The target is acylphosphatase from Chitiniphilus: MIARKLRIHGRVQGVGFRYSAWLEAKRLQVAGWVRNRRDGSVELYLLGEADAVAQLEDWAHRGPNAAYVENVEAEDSDIEDCAGFAERPTV

The starting binder is a nanobody (VHH), numbered sequentially along the chain: EVQLVESGGGQVETGGSLRLSCQASGSTFSQYSFAWFRQRPGKEREFVATIFRGRGPTTYGSSVKGRFTISRDNAKSTVYLQMNSLKPEDTAVYYCYAFNGKPKSWGQGTQVTVSS

Predicted starting complex, target first:
């Protein structure tokens, strides 16, 4: 089990990014959360098996078809107590 | 399906360097992302580094950032892990992993032993 936090920049809000991330997290059995940031980025917290997290991070470099991902910042994160994958309010 | 063969492991003293190689075959190399994972004795497999398909962005686990560099050579269908400033804590079996959503594949692993 590992935890990673991503910040995704580009044309990534208003394009179905959060919903698509939820679908990918469900398919890969990755827990965590997704939210928009007021600076226009999308923030992801990913908790799961190391290979499943790597696959979701790979998807995040492309996003859904309507998205244009310019940059993904990623780092190791502390393990949070998450049951499943949730959308969180914009901050 | 892609087949992966790791090489370059061995024994090295603390502070030393090694370069691991992962030779890929059986599929179109440029369409895969590749990662290195490692498994220390008695521990779960942990993330080391990823090089993503496309423009090839990289990311690293916090314990190796600044010391290890992942790279790829599409012409040779090979992924590398340059490991510098090695520590006894880096002793592990290192696995190459190929993925692009589907399919996924693991190598058999290569042993790295860092002596004090």
């Amino acid at each position: 089990m590992i935890a990673r936090k991503l910040r995704i920049h580009g044309r990534v809000q208003g394009v179905g990014f959060r919903y698509s991330a939820w679908l990918e997290a469900k398919r890969l059995q990755v827990a965590g959360w997704v939210r928009n940031r007021r600076d226009g980025s999308v923030e992801l917290y990913l908790l799961g098996e190391a290979d499943a997290v790597a696959q979701l991070e790979d998807w995040a470099h492309r996003g859904p078809n309507a998205a244009y991902v310019e940059n993904v910042e990623a780092e190791d994160s502390d393990i949070e107590d998450c049951a499943g994958f949730a959308e969180r309010p914009t901050v | 399906e892609v087949q992966l063969v790791e090489s370059g492991g061995g024994q090295v003293e603390t502070g030393g360097s090694l370069r691991l190689s992962c030779q890929a075959s059986g599929s179109t190399f440029s369409q895969y992302s590749f990662a290195w994972f490692r498994q220390r004795p008695g521990k779960e497999r942990e993330f080391v580094a990823t090089i993503f398909r496309g423009r090839g962005p990289t990311t690293y686990g916090s314990s190796v950032k600044g010391r290890f560099t992942i790279s790829r050579d599409n012409a040779k269908s090979t992924v590398y892990l340059q490991m510098n400033s090695l520590k006894p804590e880096d002793t592990a079996v290192y696995y190459c992993y190929a993925f692009n959503g589907k399919p996924k594949s693991w190598g058999q692993g290569t042993q790295v032993t860092v002596s004090s």

All structures and binding effects described here are predicted by computation, and none has been measured at the bench.

The P57S+N100K mutant is expected to reduce affinity relative to the starting nanobody, which serves as the template. The binder's Pro57, in CDR2, rests against the target's His61, while Asn100 in CDR3 has no stable partner. Serine swaps a rigid, nonpolar ring for a small polar group, and lysine adds a charge. The mutant has no reliable modelled pose, and either mutation could be responsible.

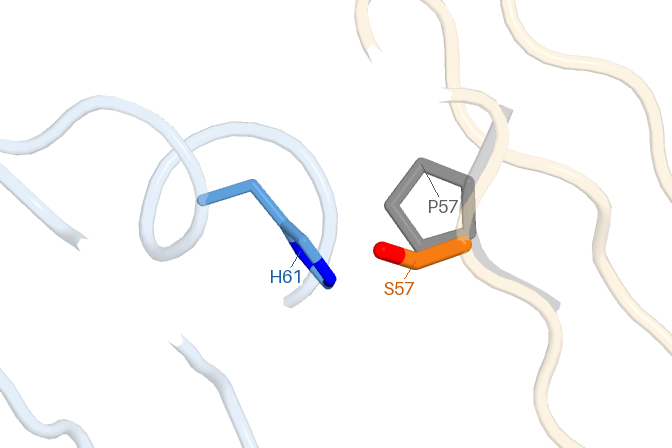
P57S near the target's His61, with the old side chain in gray, the new one in orange and target residues in blue. Each close-up shows one of several predicted models, with close polar atoms joined by dashes; the description keeps to bonds found in a majority of the models.

N100T on its own is expected to weaken binding. The binder's Asn100 has no lasting contact to lose, so the contacts don't explain why the mutant's placement becomes uncertain. One possibility is that threonine, which branches close to the backbone, changes the shape CDR3 prefers.

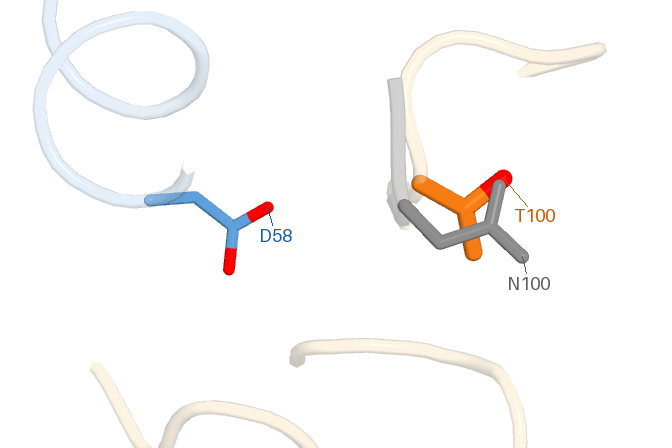
N100T, shown with the target's Asp58.

With F52Y, predicted affinity falls sharply. The binder's Phe52 in CDR2 lies against Glu57, Asp58 and His61 on a target helix, and the tyrosine version has no dependable pose. The only addition is a hydroxyl. It may be awkward to accommodate here, since a polar group that gives up water needs a well-placed hydrogen bond in return.

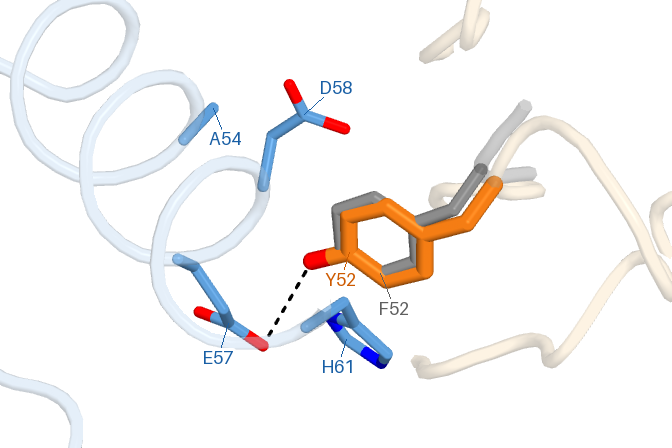
F52Y among the target's Ala54, Glu57, Asp58 and His61.

R53T is expected to reduce affinity greatly. The binder's Arg53, also in CDR2, forms a salt bridge with the target's Asp58, though it sits close to the like-charged Arg62. Threonine would relieve that repulsion, but it is short and neutral, and the mutant cannot be docked convincingly. The salt bridge seems to be worth more than the repulsion costs.

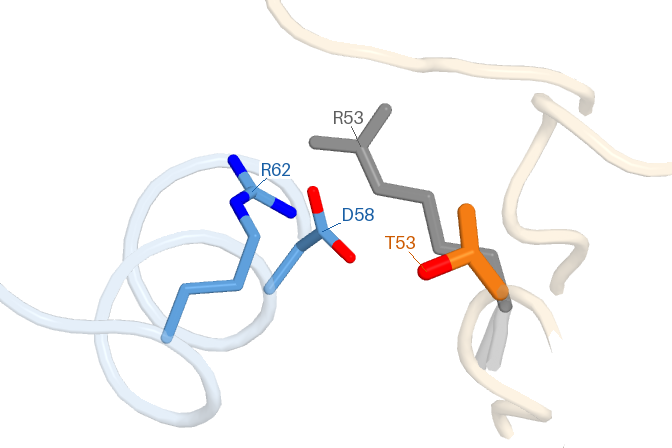
R53T beside the target's Asp58 and Arg62.

A large loss of affinity is predicted for F52L+Y97F. Leucine removes the flat ring that the binder's Phe52 presents to the target's Glu57, Asp58 and His61. In CDR3, Tyr97 leans on the target's Asp51 and hydrogen bonds to Gln55, and phenylalanine lacks the hydroxyl for such a bond. Both mutations keep hydrophobic bulk, yet no clear pose emerges, and their effects can't be separated.

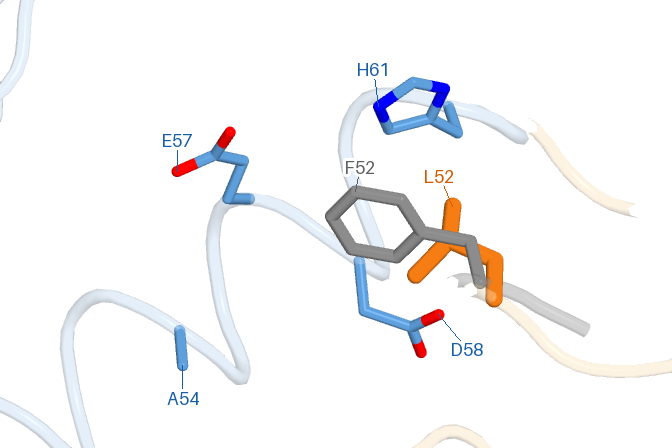
F52L with the target's Ala54, Glu57, Asp58 and His61.

G54Y+F99M is expected to enhance affinity substantially, and it becomes the template. In CDR3, Met99 covers the same target residues as Phe99 did: Ala54, Gln55 and Asp58. Its flexible chain may follow the helix surface better than a rigid ring. In CDR2, neither the binder's Gly54 nor the new Tyr54 holds a steady contact at this stage, but Arg53 is no longer close to the target's Arg62. Easing that repulsion could help, although the gain belongs to the two mutations together.

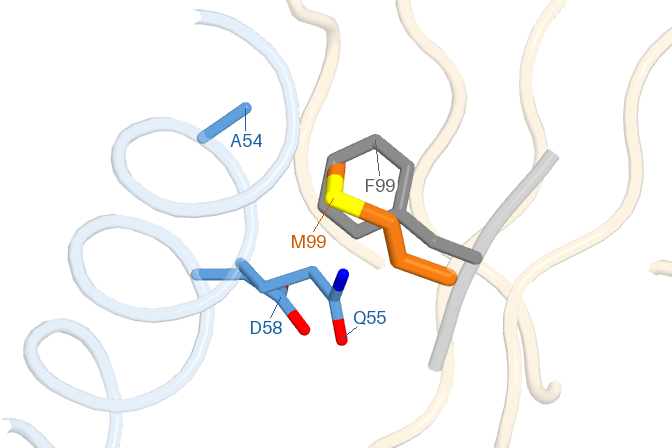
F99M against the target's Ala54, Gln55 and Asp58.

For T59R+Y97I, the prediction is much weaker binding than the new template, with no trustworthy pose. The binder's Thr59 in CDR2 hydrogen bonds to Arg4 on a target strand, so an arginine here would bring two positive charges together. Isoleucine at 97 gives up both the aromatic ring against the target's Asp51 and the hydrogen bond to Gln55. Either could be costly.

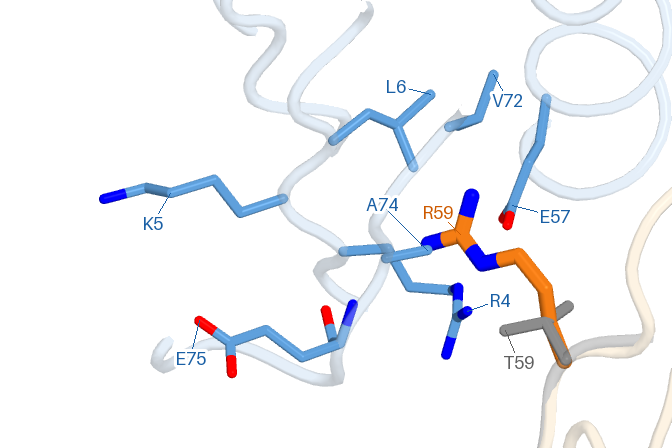
T59R laid onto the earlier design's pose, with nearby target residues including Arg4, Glu57, Val72 and Ala74.

N100R+G101D is expected to cut affinity heavily. In the binder's CDR3, Asn100 has no steady contact and Gly101 only grazes the target's Arg27, so the contacts say little about why this mutant lacks a settled pose. Glycine permits backbone angles that other residues find difficult, and replacing it while adding neighboring charges may distort the loop.

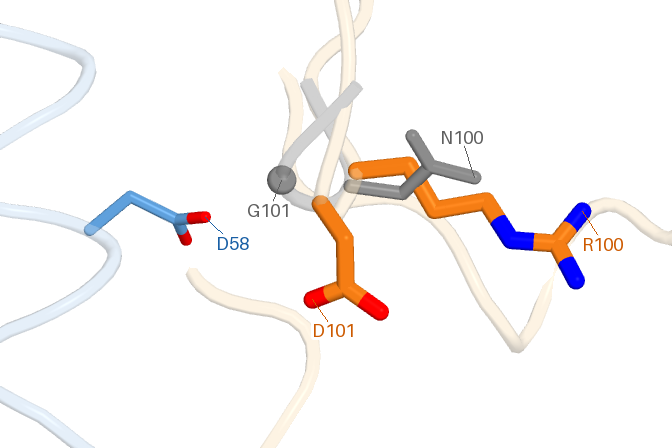
N100R+G101D, shown with the target's Asp58.

S33T+F52Y also comes out far below the template in predicted affinity, and its placement is unresolved. The binder's Ser33 in CDR1 hydrogen bonds to the target's Asp58. Threonine keeps the hydroxyl but adds a methyl group near where Phe52 meets Glu57, Asp58 and His61. Since F52Y alone was already damaging in the starting design, this says little about threonine at 33.

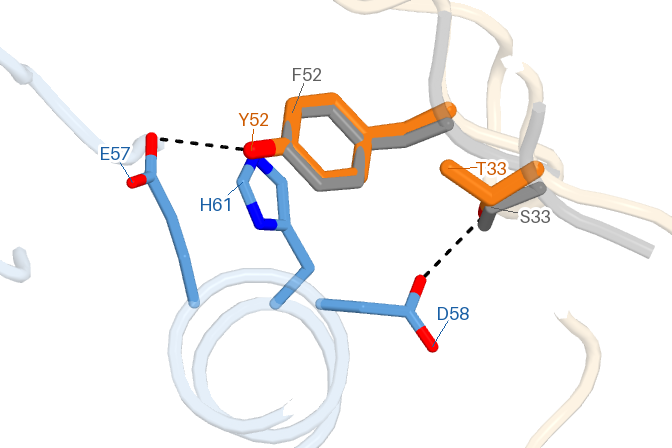
S33T+F52Y near the target's Glu57, Asp58 and His61.

The R53L+Y97E mutant is expected to bind much more weakly. Leucine cannot replace the salt bridge from the binder's Arg53 to the target's Asp58. Glutamate at 97 puts a negative charge where tyrosine touched the target's Asp51 and bonded to Gln55. No credible pose is found, plausibly because the pair removes an attraction and adds a repulsion along the same acidic helix.

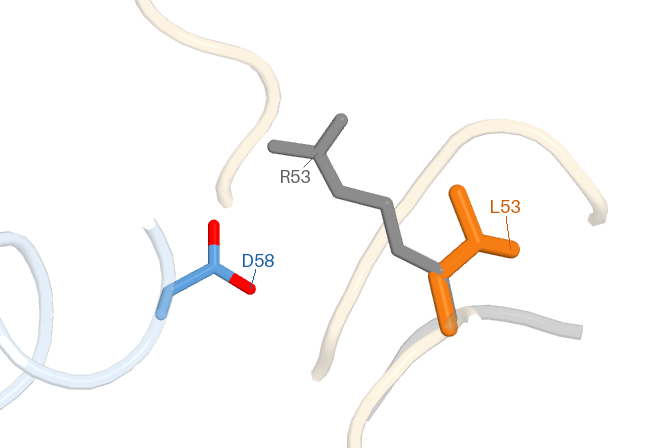
R53L laid onto the earlier design's pose, beside the target's Asp58.

T59V is predicted to lower affinity steeply. Valine is nearly the same size and shape as threonine, with a methyl in place of the hydroxyl, which makes this a fairly clean test of the hydrogen bond from the binder's Thr59 to the target's Arg4. The mutant has no well-defined pose, suggesting that the polar group matters and filling the space is not enough.

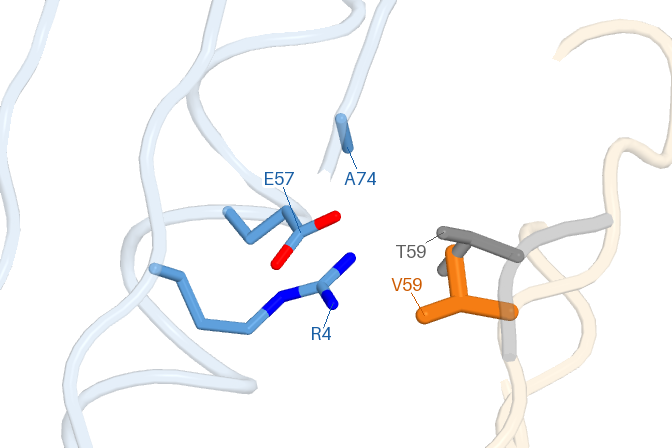
T59V with the target's Arg4, Glu57 and Ala74.

Expected affinity drops a long way with R53H+Y97K, and the binding geometry becomes uncertain. Histidine is shorter than arginine and mostly neutral, a poor substitute in the salt bridge to the target's Asp58. Lysine at 97 could in principle pair with the target's Asp51, but it sacrifices tyrosine's ring and existing bond to Gln55. Charge complementarity at 97 apparently doesn't rescue this combination.

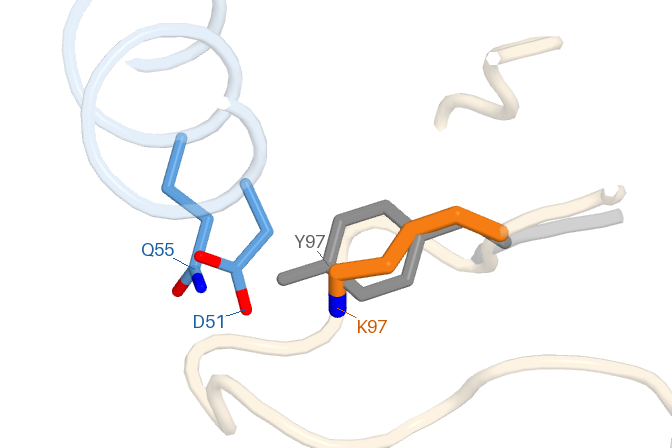
Y97K next to the target's Asp51 and Gln55.

Q31D+K102G is expected to enhance affinity, and both mutations join the template. Position 31 in the binder's CDR1 has no steady contact as glutamine or aspartate, and position 102 in CDR3 just brushes the target's Gln55 as lysine or glycine. The contacts therefore don't account for the gain. Loop shape or the lower net positive charge might contribute.

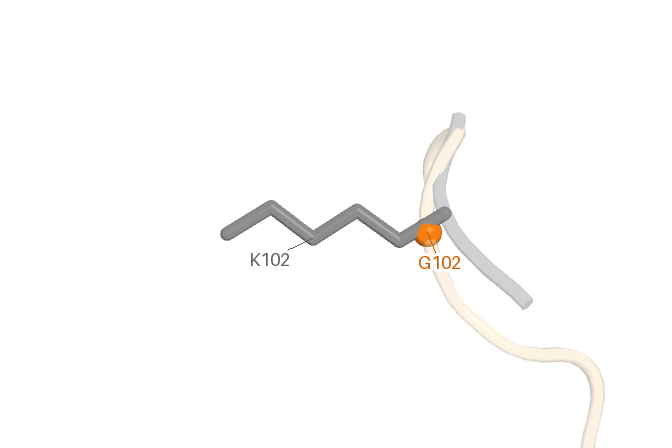
K102G, with no target residue close enough to be drawn.

P57A brings a large predicted gain in affinity and is carried into the template. By now the binder's Pro57 makes only glancing contact with the target's His61, and alanine does the same. The difference appears nearby in CDR2, where Arg55 now hydrogen bonds to the side chain and backbone of His61 and packs against the target's Val69. Removing the proline ring probably lets the loop adjust so that Arg55 can reach. The earlier serine came with N100K on a different template, so it doesn't show that proline was needed.

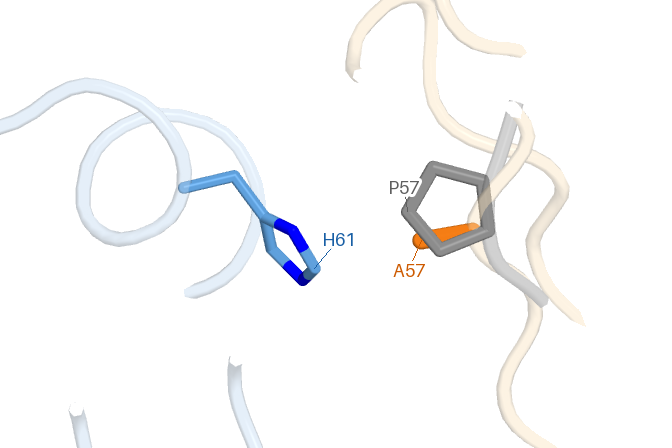
P57A near the target's His61.

S33K+M99L is expected to reduce affinity severely. Lysine might look like a good partner for the target's Asp58, but it is much longer than the binder's hydrogen-bonding Ser33, and Arg53 already pairs with that aspartate. Leucine puts a branched chain where Met99 fits against the target's Ala54, Gln55 and Asp58. Crowding at either site could explain the absence of a reliable pose.

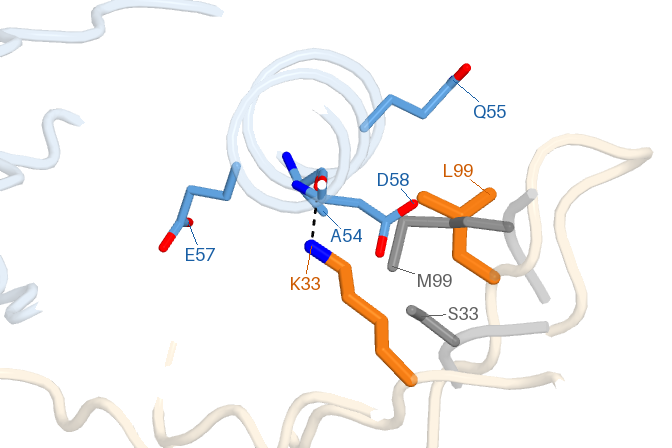
S33K+M99L with the target's Ala54, Gln55, Glu57 and Asp58.

With K104Y, binding is predicted to be far weaker. The binder's Lys104 in CDR3 makes a salt bridge with the target's Asp51, which is also contacted by Phe37, Tyr97 and Trp106. Tyrosine adds another aromatic ring and takes away the countercharge, and the mutant cannot be placed with confidence. An aspartate enclosed by so many rings likely needs its positive partner.

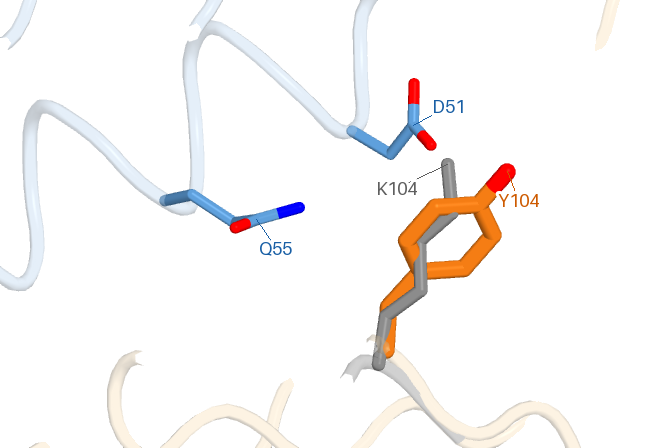
K104Y laid onto the earlier design's pose, near the target's Asp51 and Gln55.

F52Y+R55E is expected to reduce affinity, though this mutant keeps a defined pose. The binder's Tyr52 still touches the target's Asp58 and His61 but loses the contact phenylalanine had with Glu57. Glu55 holds no steady contact, whereas Arg55 bonded to the His61 side chain and the backbones of His61 and Val69, and packed on Val69. Glutamate cannot donate hydrogen bonds as arginine does. Both mutations shed contacts, so both may contribute.

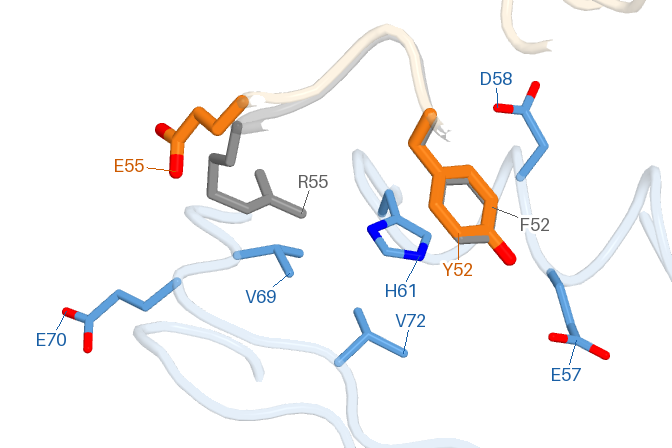
F52Y+R55E with target residues including Glu57, Asp58, His61 and Val69.

A major drop in affinity is expected from S33D+Y54R, which yields no convincing pose. Aspartate at the binder's position 33 would face the target's Asp58, turning a hydrogen bond into a likely repulsion. The binder's Tyr54 has by this point settled against the target's His61 and Arg62, so arginine there would also meet a like charge.

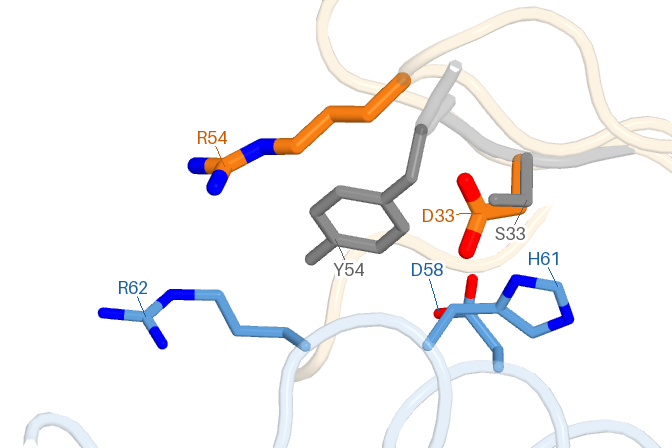
S33D+Y54R laid onto the earlier design's pose, with the target's Asp58, His61 and Arg62.

Y54F is expected to leave affinity essentially unchanged, and the template keeps its tyrosine. The binder's Phe54 lies against the target's His61 and Arg62 just as Tyr54 does. This suggests that the ring makes the contact and the hydroxyl is dispensable.

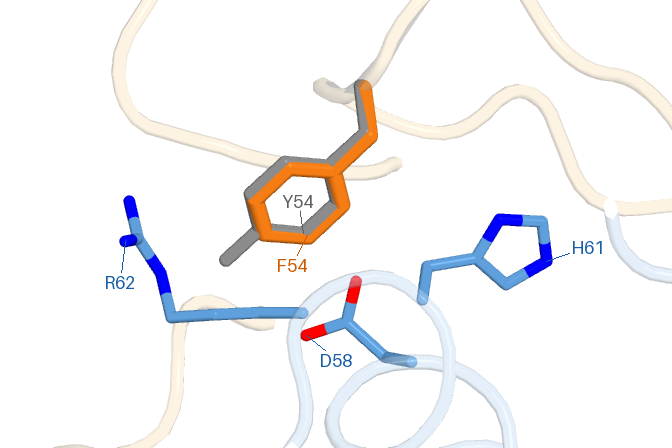
Y54F beside the target's Asp58, His61 and Arg62.

The best design overall carries Q31D+G54Y+P57A+F99M+K102G, and it has a confidently modelled interface and much higher predicted affinity than the start: EVQLVESGGGQVETGGSLRLSCQASGSTFSDYSFAWFRQRPGKEREFVATIFRYRGATTYGSSVKGRFTISRDNAKSTVYLQMNSLKPEDTAVYYCYAMNGGPKSWGQGTQVTVSS

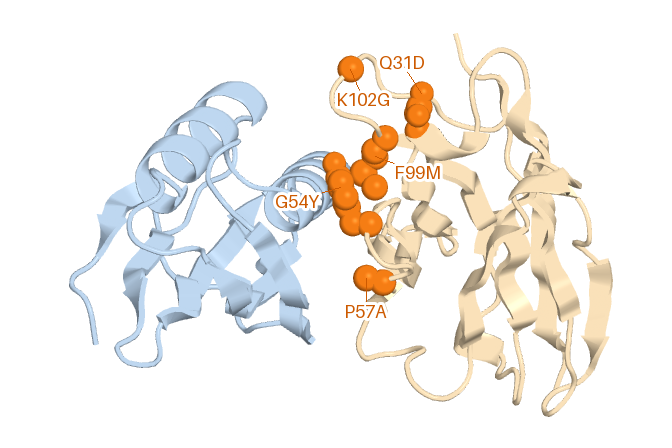
The whole final complex, with the target in pale blue, the binder in pale orange and side chains that differ from the start as orange spheres.

For this target, the predictions favor a binder that covers the helix from Asp51 to Arg62 and gives Asp51 and Asp58 positive partners. On the binder, that means Lys104 for Asp51, and Arg53 plus the small hydroxyl of Ser33 for Asp58. Around those pairs, they favor phenylalanine at 52, tyrosine at 97 bonding to the target's Gln55, and methionine at 99 over the target's Ala54. The evidence for 33, 97 and 99 comes only from combined mutations.

Near the target's His61 and Arg62, the binder's position 54 takes either tyrosine or phenylalanine, and alanine at 57 appears to let Arg55 reach His61 and Val69. Thr59 should keep its hydroxyl for the target's Arg4. The binder's framework contributes too, though it was never varied: Phe37 and Trp106 pack on Asp51, Phe47 on Arg4, and Glu44 and Ser62 hydrogen bond to the Met1 backbone and Asp76, respectively.

The predictions argue against removing either salt bridge, adding a hydroxyl at 52 or losing the one at 59. Mutants that set like charges against the target's Arg4, Asp51, Asp58 or Arg62 also fare badly, albeit always with a second mutation present, and so does every mutant that replaces the binder's Asn100, even though it has no steady contact with the target.